Researcher: This site is awkward. Greasy patches on its helices sit among several positively charged side chains, and small residues leave little room in places. A binder has to fill the greasy parts, answer the charges and avoid crowding. The target is an anti-sigma factor antagonist from the Terrabacteria group, perhaps one domain of it, and the binder is a nanobody. Here are the two chains, each numbered straight along its sequence.

Target: MELDVRATRENGVCVLELHGEVDVYTSPALKERLVAAIEDGCNDIVVALDGVGFIDSSGLGVLVGGLRRAKERGGAIRLVCTRDNILKIFRITGLDKVFPTFATLEEAKEF
Starting nanobody: QVQLQESGGGLVQPGGSLRLSCAASGSTSGIVERGWYRQAPGKQRELVAAIASTGDTRYADSVKGRFTISRDNAKNTVYLQMNSLKPEDTAVYYCTALDLVLLDLYWGQGTQVTVSS

The two are predicted to dock like this:
């Protein structure tokens, strides 16, 4: 139950690359990094999930709360995910309807 | 906003059963997933069960086969039927609601379940 978050900023786009599992144990670290990016003035945030093997409702809540914060500042959050188990959760819960989701980081950055 | 109220906790002997209820009120039309977490003394909160608006369910391995999550949409209520209870199930149980219109995860105040001989 570990999560590594690597943050980079490129041309006004903040990229958070996640590796590990997002659960109630690790989701506070993800939240801290998302809030920091938004408060640093990133208008566009990309969360890369291809390194994430598992996400529960606490992790989904962090993504959704981050989207709310970003939207309050006129910003956006986009996702990169190709993992079928994670994409299934997004379809079941409807997150795929509120987060633009891409197969590659390049596509997410250019959106 | 969404308000969540748990009920049904209590003291029960090992092997016994309890049913928890969680009523949701307020602006509930955006809720896409309801769930239960628990927190045992000295431990972090953990997912117990979740049910999506589609009806799909998920369970922690430690409760699979013993606990069943269900819902009554007319009452805006989800239930956790807990059978074959063990002392390890002793915890505060919290219900949750994930909302995609309000863009937040909501938590109840918790209800205590104690399994002790």
């Amino acid at each position: 139950m570990e999560l590594d978050v690597r943050a980079t900023r490129e041309n006004g786009v903040c990229v958070l690359e996640l590796h590990g599992e997002v659960d109630v144990y690790t989701s506070p670290a993800l939240k801290e990094r998302l809030v920091a990016a938004i408060e640093d003035g990133c208008n566009d945030i990309v969360v890369a999930l291809d390194g994430v093997g598992f996400i529960d409702s606490s992790g989904l809540g962090v993504l959704v709360g981050g989207l709310r914060r970003a939207k309050e500042r006129g910003g956006a959050i986009r996702l990169v995910c190709t993992r079928d188990n994670i994409l299934k959760i997004f379809r079941i819960t409807g997150l795929d309807k509120v987060f633009p989701t891409f197969a590659t980081l390049e596509e997410a950055k250019e959106f | 906003q969404v308000q969540l109220q748990e009920s049904g906790g209590g003291l029960v002997q090992p092997g016994g059963s309890l049913r928890l209820s969680c009523a949701a009120s307020g602006s509930t039309s955006g809720i896409v997933e309801r769930g239960w977490y628990r927190q045992a003394p000295g431990k972090q909160r953990e997912l117990v069960a979740a049910i999506a608006s589609t009806g799909d369910t998920r369970y922690a391995d430690s409760v699979k086969g013993r606990f069943t999550i269900s819902r009554d949409n007319a009452k805006n209520t989800v239930y956790l039927q807990m059978n074959s209870l063990k002392p390890e199930d002793t915890a505060v149980y919290y219900c949750t609601a994930l909302d995609l219109v309000l863009l937040d995860l909501y938590w109840g105040q918790g209800t205590q379940v104690t399994v002790s001989s």

Modeller: Everything I say about binding, structures and outcomes alike, comes from computed prediction; none of it has been measured. In the starting model, the binder's CDR3 does most of the greasy work. L98, L100 and L103 cover target residues L60, V64, L67 and L95, while L105 rests on target G61. Binder D104 pairs with target R68. From CDR1 and CDR2, E33 and R58 hydrogen-bond to target S57, and D56 packs against target I92. Framework residue Y37 holds target D56 and S58.

Researcher: The first trial joins D56N in CDR2 to L100Y and L103V in CDR3. Could this boost the binder's affinity for the target?

Modeller: No, it likely reduces binding, and by a lot. The model no longer settles on a dependable way of docking, so the new contacts can't be read. What was at stake is clear: L103 packs on target V64, L67 and R68, and its backbone hydrogen-bonds to R68. Valine is smaller and may fill that patch less well, but three substitutions came together and none can be blamed alone.

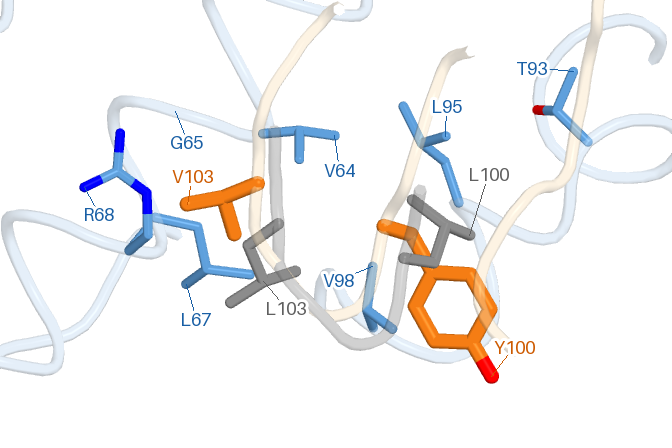
L103V and L100Y laid onto the earlier design's pose, with old side chains gray, new ones orange and target residues, including V64, L67, R68 and L95, blue. Throughout, dashed lines are the polar contacts of just the one model drawn; the text follows the consensus of the predictions, so the two can differ.

Researcher: Next, D99R+L105R, both in CDR3. Would that be a gain or a loss for binding?

Modeller: A loss, and a large one by prediction. L105 sits on target G61, and D99 only grazes V64. Two arginines bring bulk and positive charge to a surface that already has plenty of positive charge, which plausibly hurts. The predicted complex falls apart, so the share of each is unknown.

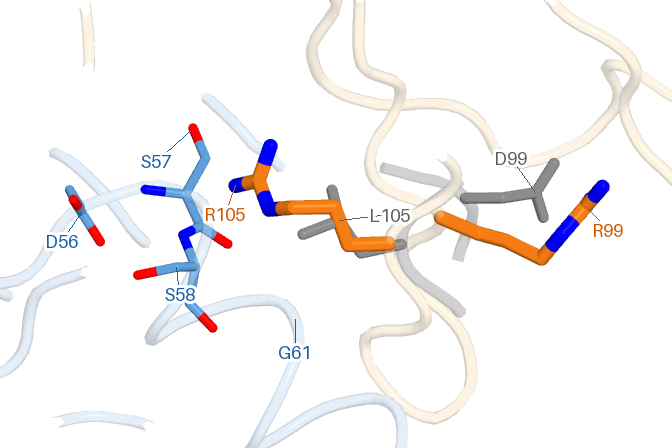
L105R and D99R laid onto the earlier design's pose, near target residues D56, S57, S58 and G61.

Researcher: Take D56M+L105S on the same starting design. Does this variant hold on to the target more tightly?

Modeller: Seemingly not; its predicted grip loosens, though less drastically. M56 still packs on target I92. S105 makes only a glancing contact with G61, and binder Y37 loses its packing on target V24. Serine is smaller and more polar than leucine, so a thinner greasy contact is a likely part of the cost.

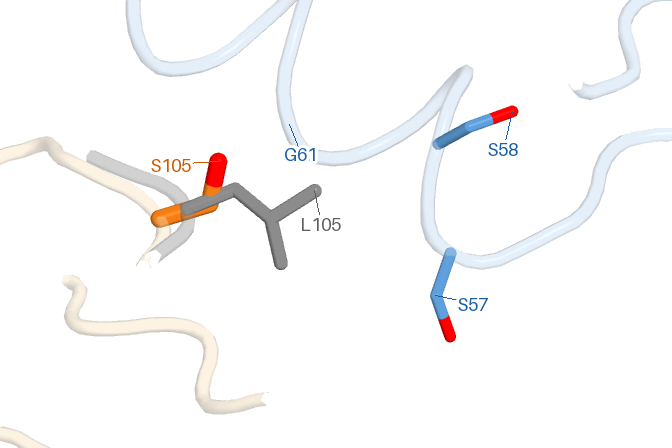
L105S beside target residues S57, S58 and G61.

Researcher: Were the binder to carry D56P+L105I instead, how would it fare relative to the incumbent?

Modeller: Likely worse than the incumbent. The contacts don't readily explain it. P56 stays on target I92, I105 touches both S57 and G61, and binder T54 even gains a hydrogen bond to the backbone of I92. The one visible loss is Y37's packing on V24. Proline stiffens a loop, which may matter here, but that is a guess.

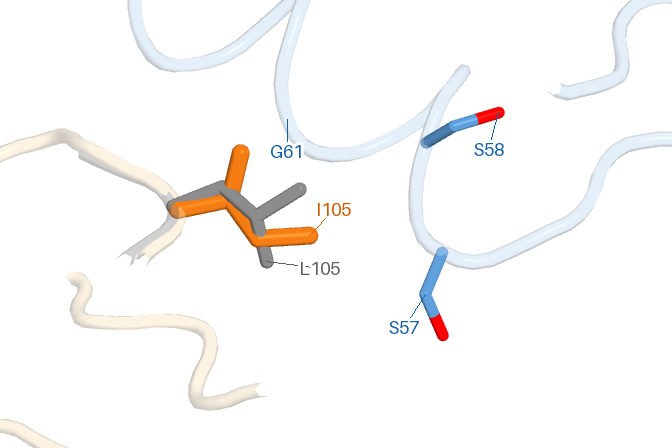
L105I beside target residues S57, S58 and G61.

Researcher: Now three in CDR3: L103M+D104M+L105R. How does that variant fare?

Modeller: It is predicted to fare far worse, with no trustworthy docking left. D104M removes the negative charge that pairs with target R68, which is a likely penalty. L103 and L105 change too, so the damage can't be divided among them. Methionine at 103 is still greasy, so greasiness there may not be enough, if that position contributes to the loss.

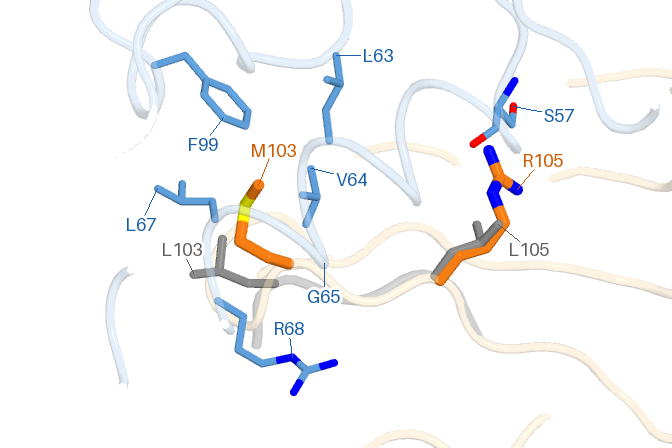
L103M and L105R laid onto the earlier design's pose, near target residues S57, V64, L67 and R68.

Researcher: Then E33M in CDR1 with L100R in CDR3. Could that pair boost affinity?

Modeller: Yes, it likely boosts binding, so both substitutions are carried forward. M33 gives up E33's hydrogen bond to target S57 but keeps packing on T93. R100 leaves L100's greasy contacts with V64 and L95; its side chain now hydrogen-bonds to the backbone of G94 and packs on V98. It also sits near K97, a like charge that should count against it. Elsewhere, binder R58 now packs on F54 and hydrogen-bonds to the backbone of I55. The new polar contacts may outweigh the losses, but the pair can't be split.

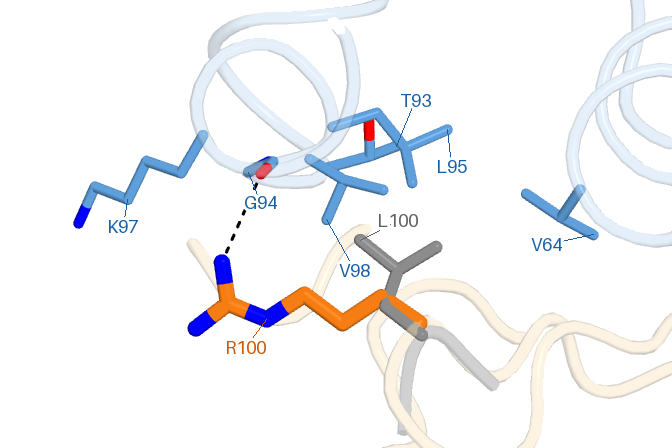
L100R beside target residues V64, T93, G94, L95, K97 and V98.

Researcher: On that new incumbent, S53V in CDR2 goes with L103E in CDR3. A gain or a loss?

Modeller: A loss, predicted to be large, and the docking becomes unreliable. S53 only brushes target I92, whereas L103 lies on V64 and L67. A charged glutamate suits that greasy patch poorly, even with R68 close by. That makes L103E the likelier culprit, though the trial doesn't isolate it.

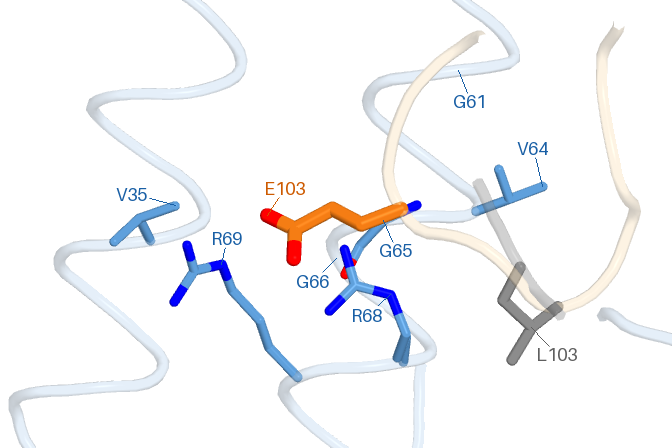
L103E laid onto the earlier design's pose, near target residues V64, G65, R68 and R69.

Researcher: What about M33S+R58Y+R100T, spread over all three CDRs? Does it hold on more tightly?

Modeller: Seemingly not; its predicted grip loosens badly. All three residues were in contact: M33 with target T93, R58 with F54 and the I55 backbone, and R100 with V98 and the G94 backbone. Serine and threonine are much shorter than the side chains they replace, so lost reach is a fair suspicion. The model offers no firm pose to test it.

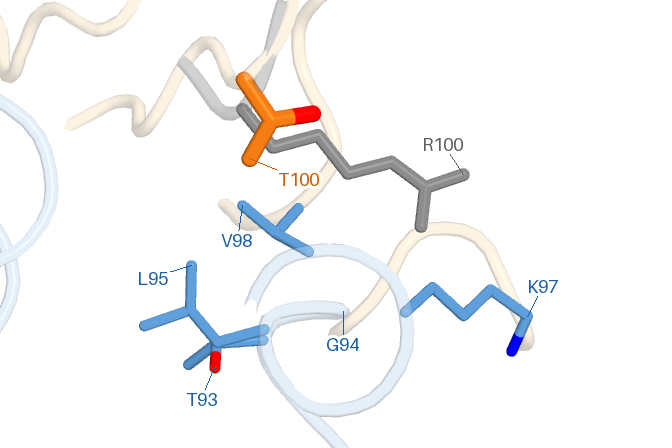
R100T beside target residues T93, G94, L95, K97 and V98.

Researcher: Were the binder to carry R58Q in CDR2 and D104E in CDR3, how would it fare?

Modeller: Likely better than the incumbent, and both substitutions stay. E104 keeps the salt bridge with target R68 on a slightly longer side chain. Q58 only skims F54, I55, D56 and I89, where R58 had packed and hydrogen-bonded. On contacts alone this looks like a small step back, so they don't explain the gain. Removing one positive charge from a positively charged neighbourhood may help.

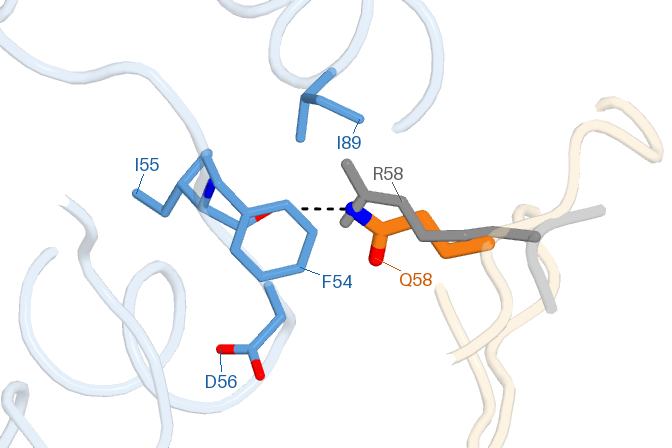
R58Q beside target residues F54, I55, D56 and I89.

Researcher: D56S+L105F comes next. How does it compare with the incumbent?

Modeller: It is expected to fare far worse. In the incumbent, D56 forms a salt bridge with target K88 and packs on I92; S56 loses that bridge and merely grazes I92. F105 does pack on S57, S58 and G61, so it isn't short of contact. The missing charge pair is the more visible cost, but phenylalanine's extra bulk could also contribute.

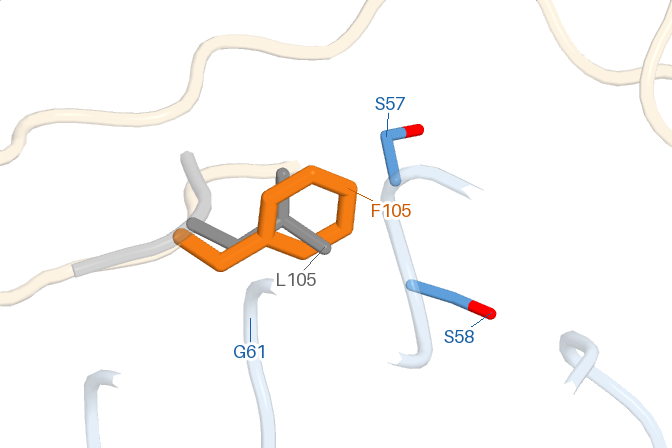
L105F beside target residues S57, S58 and G61.

Researcher: Could A52T in CDR2, with E104D in CDR3, boost affinity?

Modeller: No, it likely reduces binding, by a plain margin. T52 still packs on target I92 and D104 still bridges to R68. What disappears is T54's packing on I92. Threonine is larger than alanine and may disturb its neighbours, while aspartate is shorter than glutamate. Either could be responsible.

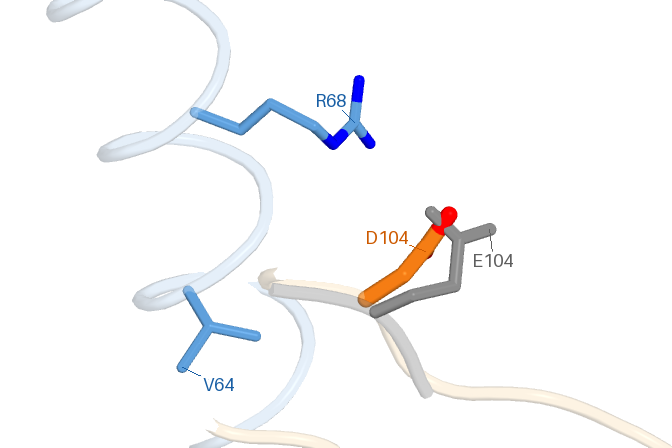
E104D beside target residues V64 and R68.

Researcher: S53D+L98F+E104D: a gain or a loss?

Modeller: A loss, and a heavy one in the predictions, with no stable docking to examine. L98 packs on target L60, and the larger, aromatic phenylalanine may not fit where leucine did. E104D also appeared in the previous trial, where the drop was smaller, so S53D, L98F or their combination probably adds to the harm.

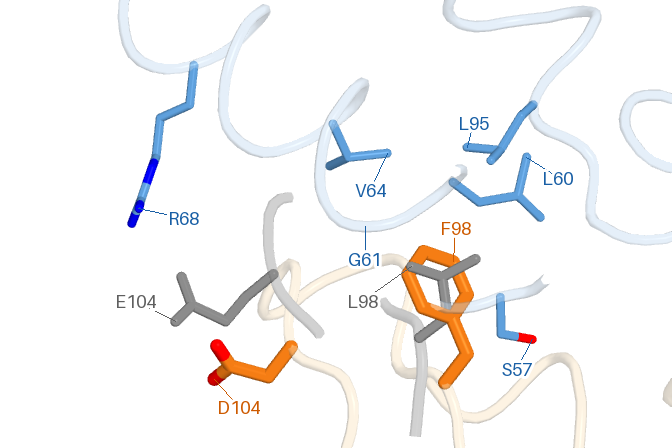
L98F and E104D near target residues S57, L60, V64, R68 and L95.

Researcher: And L103N+E104R, neighbours in CDR3? Does that variant grip more tightly?

Modeller: Seemingly not; the predicted grip weakens greatly and the pose is lost. E104R puts a positive charge where a negative one had paired with target R68, so repulsion is a reasonable inference. L103N also places a polar side chain against V64 and L67. Both changes look unfavourable, and they can't be separated.

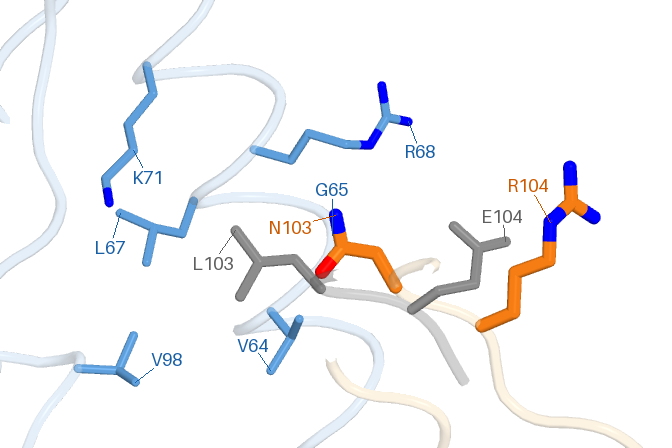
L103N and E104R near target residues V64, L67, R68 and K71.

Researcher: Suppose the binder carries T54D in CDR2 and L102H in CDR3. How would it fare against the incumbent?

Modeller: Likely much worse. D54 still packs on target I92, and H102, like L102, only grazes R68. The losses lie nearby: D56 no longer packs on I92, and L105 and Y37 stop packing on S57, although Y37 gains a hydrogen bond there. A charged aspartate against greasy I92 may be a poor match.

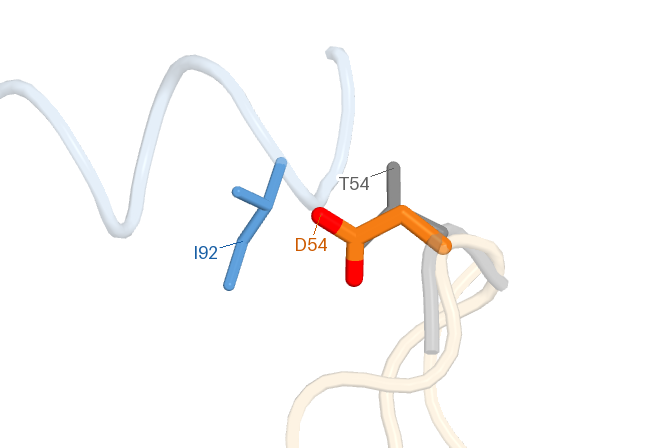
T54D beside target residue I92.

Researcher: Then I31L in CDR1 with D99S and L102E in CDR3. How does that one fare?

Modeller: It is predicted to fare better, and all three substitutions are carried forward. The contacts say little about why. Positions 31 and 99 have no steady contact with the target before or after, and E102 only grazes R68, as L102 did. A negative charge near that arginine might help at a distance, but nothing here singles it out.

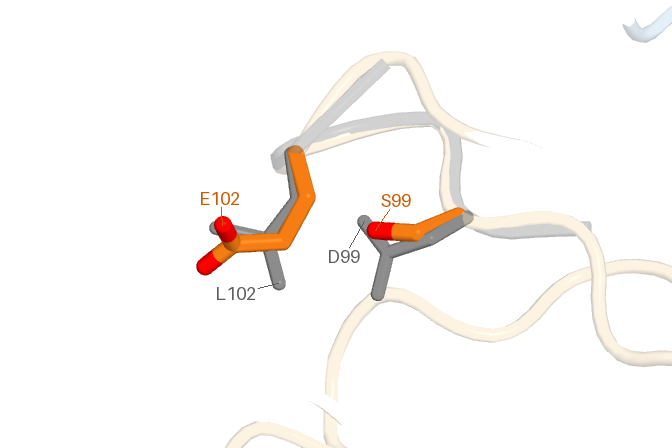
L102E and D99S in the binder, with no target residue close enough to be drawn.

Researcher: Could V32W in CDR1, together with L103T, boost affinity?

Modeller: No, it likely reduces binding, and severely. V32 packs on target T93, and tryptophan is far bulkier. Threonine is smaller and more polar than the leucine that covers V64 and L67. Either mismatch could contribute, and the model gives no reliable pose to choose between them.

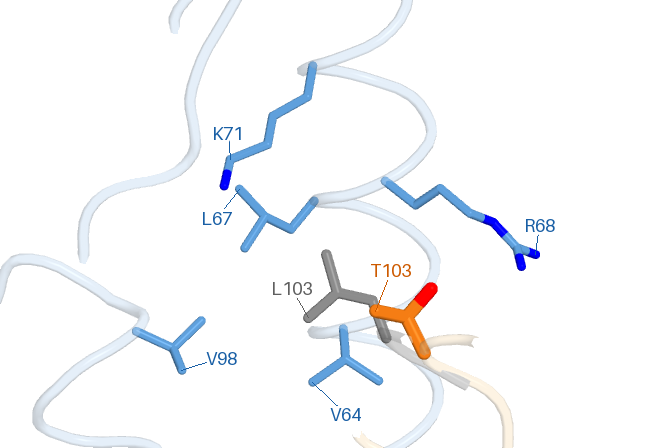
L103T beside target residues V64, L67, R68, K71 and V98.

Researcher: L98Q+L103D, both in CDR3: a gain or a loss?

Modeller: A loss, again predicted to be large, with the docking no longer defined. Two greasy leucines, one on target L60 and the other on V64 and L67, become polar or charged. That likely strips out much of the greasy contact, though the split between them is unknown.

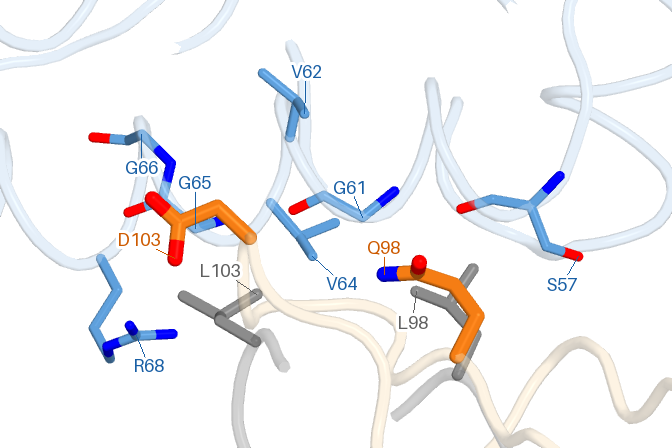
L103D and L98Q laid onto the earlier design's pose, near target residues S57, G61, V64 and R68.

Researcher: Where does that leave the design?

Modeller: The incumbent from the I31L+D99S+L102E trial is the overall best. It differs from the start by I31L, E33M, R58Q, D99S, L100R, L102E and D104E, and is predicted to bind far better than the start.

Final nanobody: QVQLQESGGGLVQPGGSLRLSCAASGSTSGLVMRGWYRQAPGKQRELVAAIASTGDTQYADSVKGRFTISRDNAKNTVYLQMNSLKPEDTAVYYCTALSRVELELYWGQGTQVTVSS

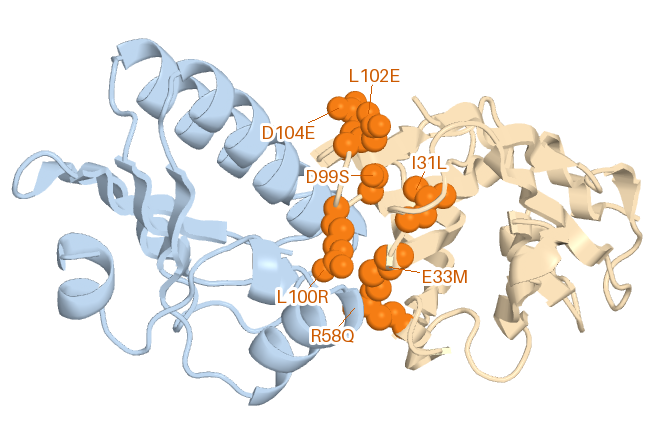
The whole final complex, target pale blue and binder pale orange, with the side chains that differ from the start as orange spheres.

Researcher: So what does this target want from a binder?

Modeller: The predictions favor leucine at binder position 103, over target V64, L67 and R68. Valine, methionine, threonine, asparagine, aspartate and glutamate all came with large losses, though always alongside other changes. Leucine also looks best at 98, against L60, and at 105, against S57 and G61. Serine, isoleucine, phenylalanine and arginine at 105 all appeared in losing variants.

Charge is the second need. Position 104 wants an acid facing target R68: methionine and arginine there accompanied heavy losses, and glutamate is modestly favored over aspartate. Keep D56 too, since it reaches K88 and I92 in the final model, and every replacement came in a variant that lost ground.

Around the rim, M33 packs on T93 beside V32, while A52 and T54 cover I92. R100 works through the G94 backbone and V98 despite nearby K97, and Q58 hydrogen-bonds to the I55 backbone in the final model. These choices are less certain, because the helpful substitutions arrived in groups.

What to avoid, then, is polar or charged side chains on the greasy patch, a positive charge facing R68, and added bulk where the fit is already close. The next useful step would be to try the grouped substitutions one at a time.